A minibinder for fibrinogen C domain-containing protein 1

The binder covered a broad surface of fibrinogen C domain-containing protein 1: the exposed edges of two stretches of backbone, the hydrophobic side chains between them, and neighboring loops rich in tyrosine and tryptophan. All structures and binding outcomes here were predicted by computer, and none was measured.

Target sequence: MRTQVRDEDTADRPRDCSDVMASGRTQDGVYSVFPTHDPVGFMVYCDMTTDGGGWTVIQRREDGSVNFFRGWAAYRDGFGKTTEEHWLGLQRIYSLTSICSLRADFSVGRDSVNPEEDGYPLTVDQYSGTAGDSLLKHSGMQFTTKDRDLDQSENNCAVYYQGAWWYRNCHTSNLNGQYLSGRHASYADGVEWSSWTGWQYSLRFTEMKIRPKTKPANLDSPESD

Starting binder sequence: MERDEFVLLIVLKADEDPPPPSPDDYAQAKKHYGDDEAREILEEFESSDRDKKTQTAIFTLKQ

Co-folded model of the target and the binder:
């Protein structure tokens, strides 16, 4: 039975939604992915439609059905359902974005890096788009939750702004904030993207998703065709 | 190909056209960013693209 029910001989082990799409699966939906150092894998929502597809969804807000004012353990491990509001989990996001697994980096020991102890820092650059940039000021920051304060403020930004984020002192975006639906009287504690809607307008929908960046064609990769 | 860089796409939607900037928005932008950046943010509020109910932001994400 176990050799016939689910075996790894019959399925590619896609590392993310980009691999899922490359294997010929082009429907939006839920798929299992197996980042390099995650042999168990986990389910993600794949967006196969937007801008060429292959997107792995890591966050969604749409109706306020899920409580996002959660602690460190919840943000580390993930919460919600992938077909609804959810946070994928900092550890899963880390696994999806690792160059090599800790086990695969030249057979060195499994004790070389601990992203949780490092606070899951955010590194982003090269903004483009239409919403304005409300994230680059967060680059280099560690993740803060109401029960683990790693921000640049004397106060816990997650407590003040009712969310969890790579807070600085404190934020220009707050996509894990309270689902307040539109204009609100409280300050900066909603689902906020300040360069578009300021700090007193809570967005109806957000979705964060990632895909591997294609390197320029002048590299010597035969797989780029 | 090594996967050392990722595209982060953020899709944002509003229920209705976002309201125009208010004096409170400017005061808060000044508090969080300083005068020059606050002015820049307020100018973006007046951009025609900001009136659409769906906006996107795209970044390069690194480990």
């Amino acid at each position: 039975m176990r050799t016939q029910v689910r075996d790894e001989d019959t399925a590619d082990r896609p590392r993310d939604c980009s691999d899922v799409m490359a294997s010929g699966r082009t429907q939006d939906g839920v798929y299992s992915v197996f980042p390099t150092h995650d042999p168990v894998g986990f389910m993600v929502y794949c967006d196969m439609t937007t801008d060429g597809g292959g997107w792995t969804v890591i966050q969604r807000r749409e109706d306020g059905s899920v409580n996002f004012f959660r602690g460190w353990a919840a943000y580390r491990d993930g919460f919600g359902k992938t077909t609804e509001e959810h946070w994928l989990g900092l550890q899963r996001i880390y696994s999806l974005t690792s160059i090599c697994s800790l086990r695969a980096d030249f057979s060195v020991g499994r004790d070389s890096v601990n992203p949780e102890e490092d606070g899951y820092p955010l590194t982003v650059d090269q903004y483009s788009g239409t919403a304005g940039d409300s994230l680059l000021k967060h680059s280099g920051m560690q993740f803060t939750t109401k029960d683990r304060d790693l921000d640049q403020s004397e106060n816990n930004c997650a407590v003040y702004y009712q969310g969890a984020w790579w807070y600085r002192n404190c934020h220009t975006s707050n996509l894990n904030g309270q689902y307040l639906s539109g204009r609100h009287a409280s300050y900066a504690d909603g689902v906020e993207w300040s360069s578009w809607t300021g700090w007193q307008y809570s967005l109806r929908f957000t979705e964060m998703k990632i895909r591997p960046k294609t390197k320029p064609a002048n590299l010597d990769s035969p797989e780029s065709d | 190909m090594e996967r050392d860089e990722f595209v982060l796409l953020i899709v944002l939607k509003a229920d209705e056209d976002p309201p125009p900037p208010s004096p409170d928005d400017y005061a808060q932008a000044k508090k969080h960013y300083g005068d020059d950046e606050a002015r820049e943010i307020l100018e973006e509020f007046e951009s025609s693209d900001r009136d659409k109910k769906t906006q996107t932001a795209i970044f390069t994400l690194k480990q």

The binder's first strand paired with target R204 to R211, its second ran along target T123 to A131, and its two helices lay over the loops around target Y187 and W199. Each round changed binder residues in the working design, initially this starting sequence, and was judged against it.

Round 1. D15N/Q28T/H32F changed a loop aspartate salt-bridged to target R204 and first-helix residues resting on target Y187, and came with Q55E, at a second-strand residue hydrogen-bonded to target T130. Predicted binding stayed about level, and the changes were dropped. N15 traded the salt bridge for hydrogen bonds to target S181 and Y201, T28 and F32 reached target W199, and E55 kept the old contacts. Gains and losses may have cancelled.

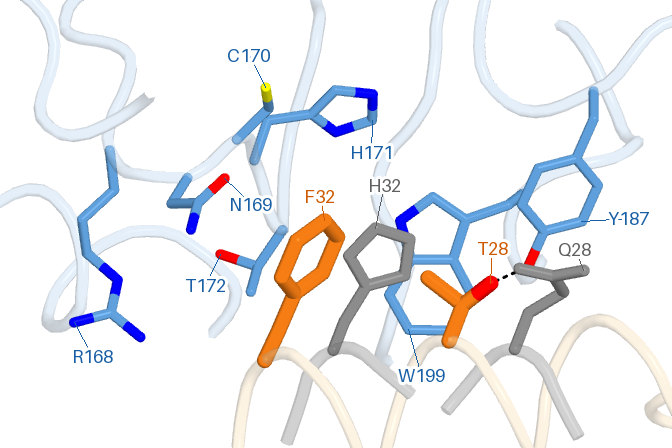
H32F and Q28T near target Y187, W199 and N169 to H171, with old side chains gray, new ones orange and target residues blue. Here and below, any dashes link polar atoms that lie close in one sampled model; only those that persist from model to model count as bonds in the text.

Round 2. F59Y added a hydroxyl to a second-strand ring nestled among target V124, Y127, L135, L136 and W193. The modelled interaction hardly moved, so F59 stayed. The tyrosine kept that packing and hydrogen-bonded to target D133 and the nearby backbone, perhaps only repaying the cost of stripping water from its hydroxyl.

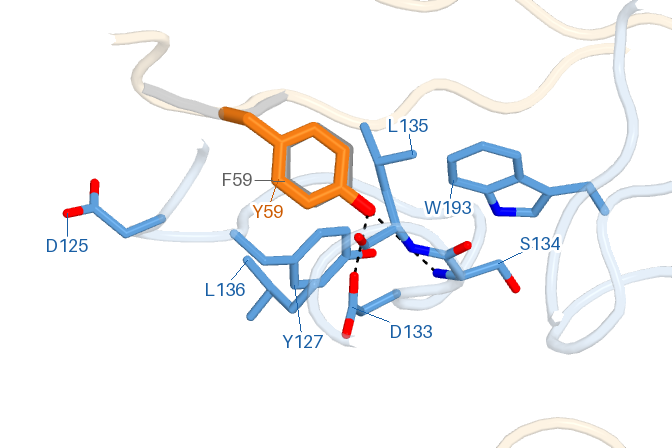
F59Y among target Y127, D133, L135, L136 and W193.

Round 3. In D4S/L9Y/D15Y/I58S, the old residues touched target I99, W55 and K209, R204, and the S128 backbone, respectively. Expected affinity was essentially unchanged, and the set was not kept. Y15 gave up the salt bridge but hydrogen-bonded to target Y179, while S4 nearly lost contact. Y9 and S58 preserved the strand pairing, which uses backbone atoms and can therefore accommodate different side chains.

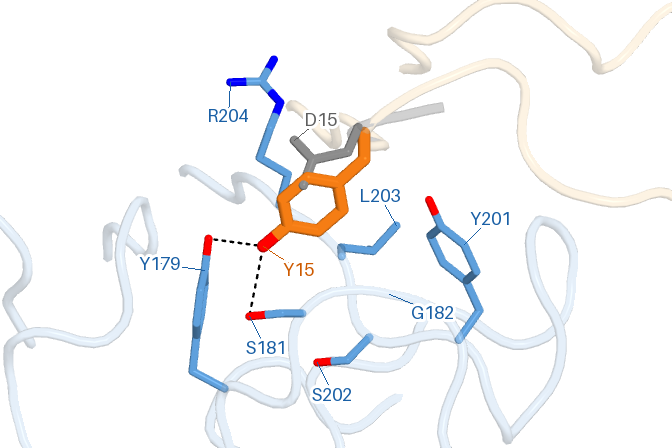
D15Y beside target Y179, S181, Y201 and R204.

Round 4. V7D/D24K/Q28F/F45R replaced a first-strand valine against target W55 and K213, an aspartate grazing target Q200, the glutamine on target Y187, and a second-helix ring on target W196 to G198. The combination was predicted to improve binding and became the working design. D7 formed salt bridges with target R211 and K213, and F28 spread across target Y187, A188 and W199. K24 met target Y187, while R45 retained only W196. Charge pairing and aromatic packing were both plausible contributors, but this round could not separate them.

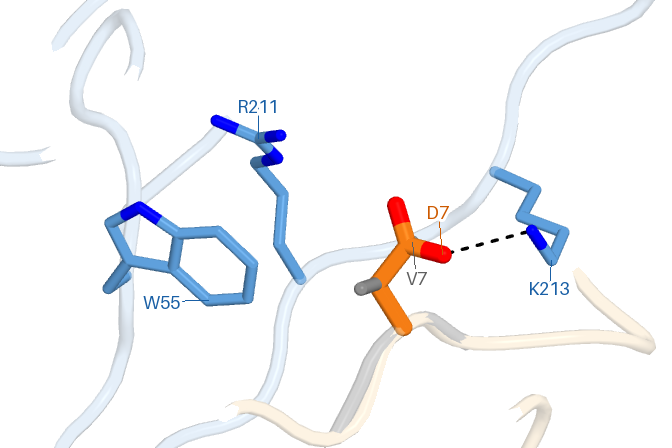
V7D with target W55, R211 and K213.

Round 5. Q63L altered the binder's last residue, whose backbone hydrogen-bonded to target T97. No real shift in affinity was expected, and Q63 remained. Leucine lay against T97 without that bond, suggesting that this chain end mattered little.

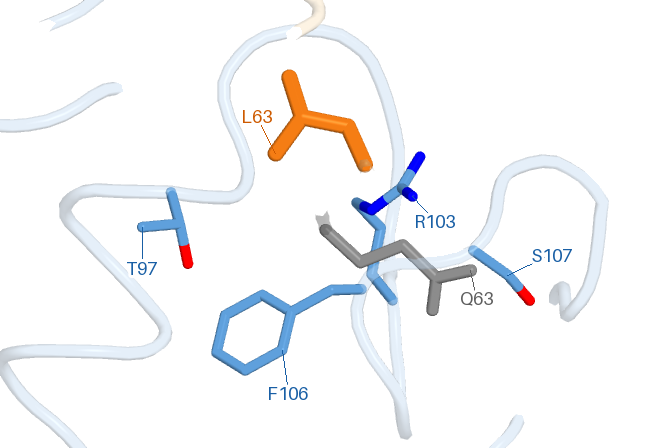
Q63L near target T97, R103 and F106.

Round 6. L12V/A14F/D25T changed a first-strand leucine packed against target L175, W193, W196, L203 and T206, a loop alanine against target W196 and Y201, and a helix aspartate hydrogen-bonded to target Y187. The modelled interaction got weaker, and the set was discarded. V12 reached only W196 and L203, F14 found no new partners, and T25 lost steady contact. Underfilling the hydrophobic site at binder position 12 was one likely cost.

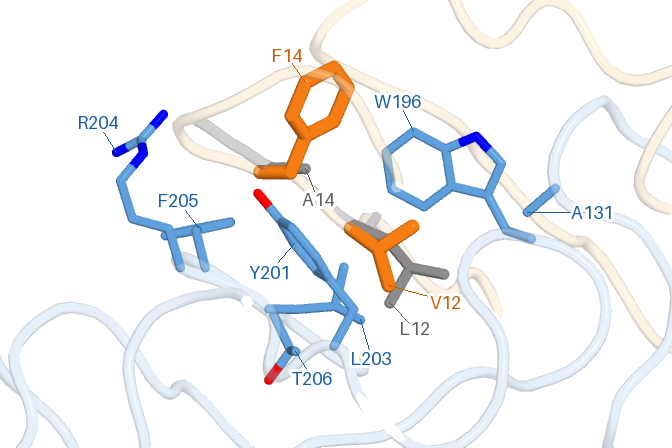
L12V and A14F with target W196, Y201, L203 and T206.

Round 7. L9Q/A14Q/P18L changed the leucine on target W55 and K209, the same alanine, and a loop proline on target T197 and Y201. These changes were expected to reduce affinity and were set aside. Q9 kept its partners, Q14 added a hydrogen bond to target Y201, and L18 lost that ring. The contacts offered no clear explanation, though removing proline may have loosened the loop.

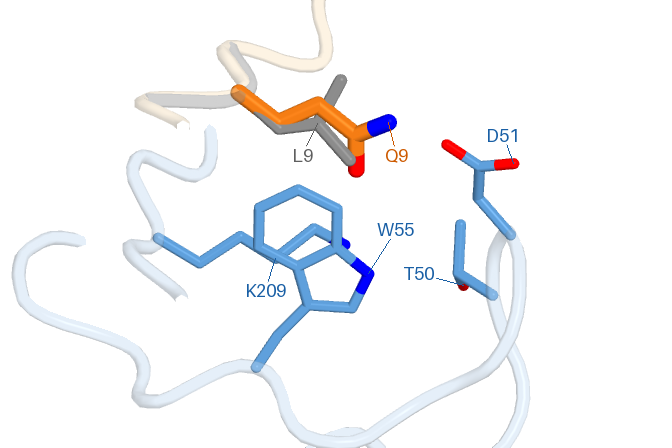
L9Q beside target W55 and K209.

Round 8. S48V changed a loop serine that had no steady contact with the target. This single change was expected to enhance affinity, and it joined the working design. Valine settled against target A131 and W196, while binder R45 moved off W196. A small nonpolar side chain probably helped by covering this hydrophobic patch.

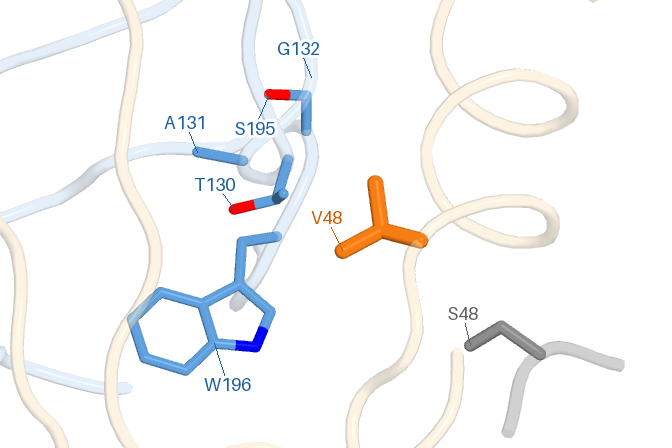
S48V near target A131 and W196, with the old binder overlaid on the new pose.

Round 9. R3E/F28I/E44V replaced an arginine salt-bridged to target D16 and D19, the ring now touching target Y161, Y187, A188 and W199, and a second-helix glutamate hydrogen-bonded to the target D133 backbone. Together they were predicted to impair binding, and none was retained. E3 lost steady contact, as might be expected near acidic partners, I28 held only Y187, and V44 scarcely reached the target. Any of these losses could have mattered.

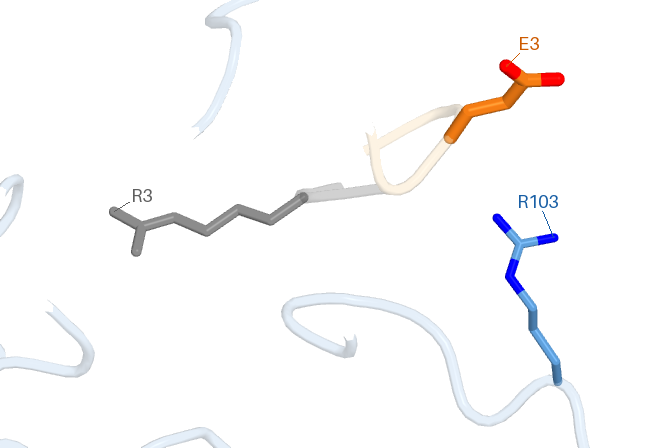
R3E near target R103, with the old binder overlaid on the new pose.

Round 10. R3K/K13P/E16D/K53I altered that arginine again, a lysine paired with the target R204 and F205 backbone, a glutamate whose backbone bonded to target Y201, and a lysine brushing target W196. A weaker modelled interaction left the working design as it was. P13, which has no amide hydrogen to donate, lost the strand bonds, and D16 lost its bond too. Neither K3 nor I53 held contact, so positive charge alone apparently could not replace R3.

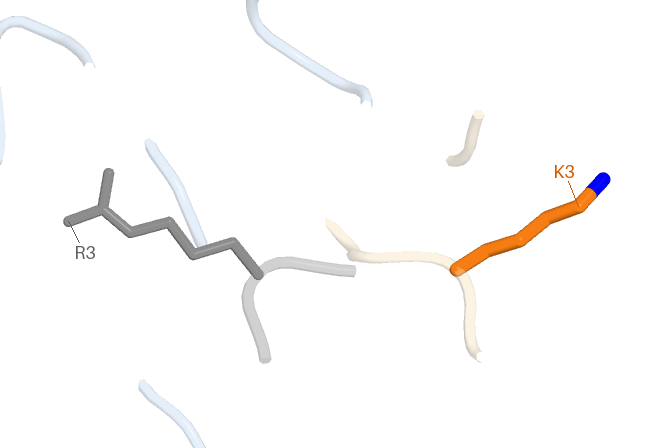
R3K, with the old binder overlaid on the new pose and no target residue close enough to draw.

Round 11. L9E put an acid in place of the leucine on target W55 and K209. Binding was predicted to be much the same, and L9 stayed. Glutamate gained a salt bridge to K209 but also sat near target D51, so attraction and repulsion may have balanced.

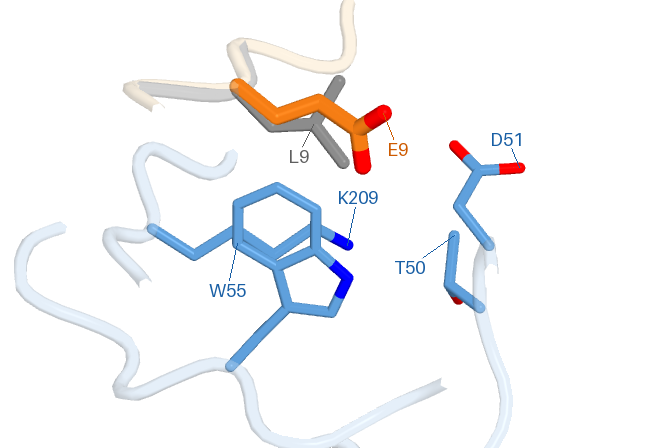
L9E with target D51, W55 and K209.

Round 12. D7G/K13N/P19T/E40K changed the aspartate bridging target R211 and K213, the strand-paired lysine, a proline on target R183 and Y201, and a glutamate just reaching target K137. Expected affinity fell, and the changes were abandoned. G7 kept only its backbone pairing, T19 and K40 made little or no contact, and N13 preserved the strand bonds. Losing the D7 salt bridges and the proline's packing probably contributed.

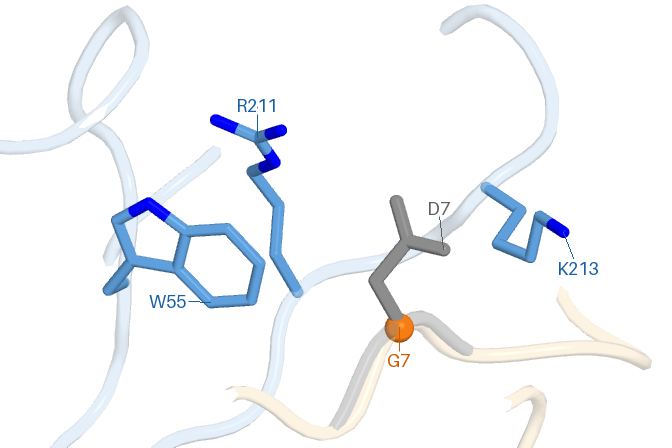
D7G beside target W55, R211 and K213.

Round 13. E5Q/I41L/I58K changed residues paired with the target K213 and S128 backbones (E5 and I58) and a second-helix isoleucine on target K137 and W199. With little difference in predicted binding, the working design stood. Both pairings survived, and L41 exchanged target W199 for T172. K58 formed a salt bridge with target D51, possibly offset by nearby target R211.

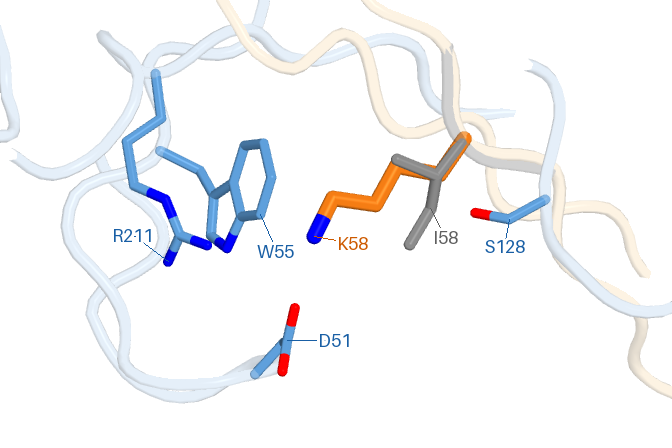
I58K with target D51, S128 and R211.

Round 14. A14T/H32Q/Y33F changed the alanine on target W196 and Y201, a histidine by then hydrogen-bonded to target Y161, and a tyrosine that touched target T172 and bonded to the H171 backbone. The modelled interaction grew stronger, making this the working design. T14 kept the same partners, Q32 hydrogen-bonded to the target C170 backbone, and F33 packed against target K137, R168 and T172. The first helix may have fitted this loop better, though no change was tested alone.

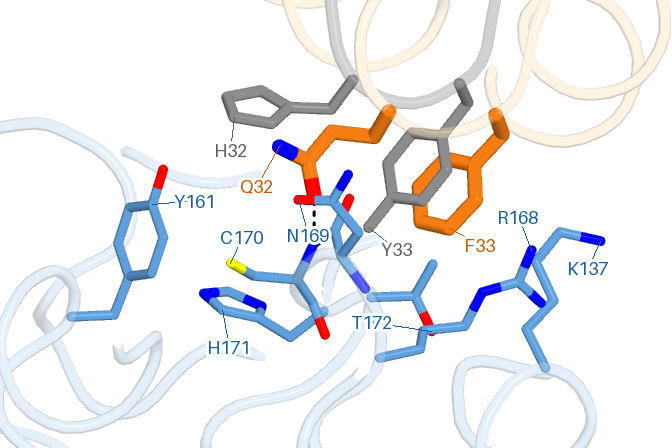
Y33F and H32Q with target K137, Y161 and R168 to T172.

Round 15. F28M replaced the ring lying on target Y161, Y187, A188 and W199. It was predicted to impair binding severely, so F28 was kept. Methionine touched only Y187, and binder D15, D17 and D25 lost hydrogen bonds. The broad, rigid ring probably anchored the helix and adjoining loop in a way that a flexible side chain could not.

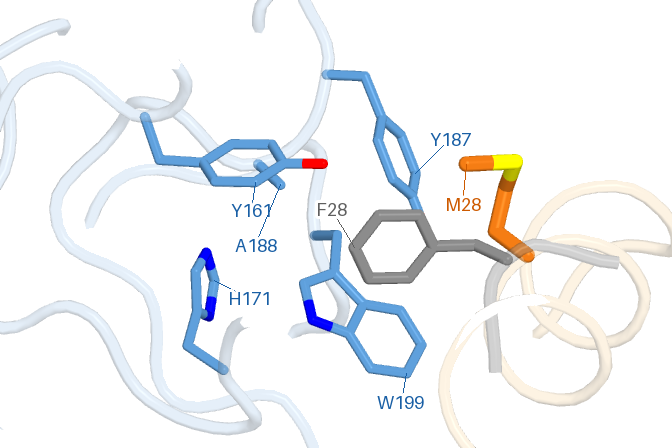
F28M among target Y161, Y187, A188 and W199.

The best design came from round 14 and carried V7D/A14T/D24K/Q28F/H32Q/Y33F/F45R/S48V. Its interface was modelled with confidence, and its predicted binding was far stronger than at the start.

Final binder sequence: MERDEFDLLIVLKTDEDPPPPSPKDYAFAKKQFGDDEAREILEERESVDRDKKTQTAIFTLKQ

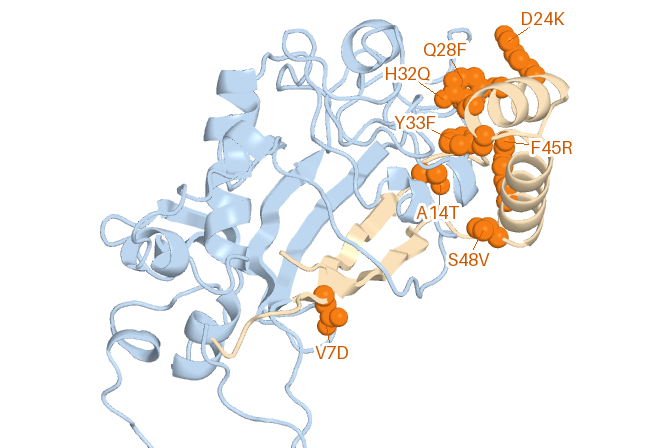
The final complex, with the target pale blue, the binder pale orange and side chains that differ from the start as orange spheres.

Overall, the predictions favored a binder with two paired strands presenting hydrophobic side chains, such as L12 and F59, toward target W193 and its neighbors. Single changes gave the clearest support to an aromatic ring at binder position 28, against target Y187 and W199, and a small nonpolar residue at 48, against target A131 and W196. Grouped changes pointed less firmly to an acid at binder position 7, arginine at 3, a small residue at 14, glutamine at 32, phenylalanine at 33 and prolines at 18 and 19. The predictions argued against replacing the ring at 28 with an aliphatic side chain and, more tentatively, against shortening L12 or putting proline in the paired strand. New salt bridges beside a like charge, as at binder positions 9 and 58, brought no predicted gain.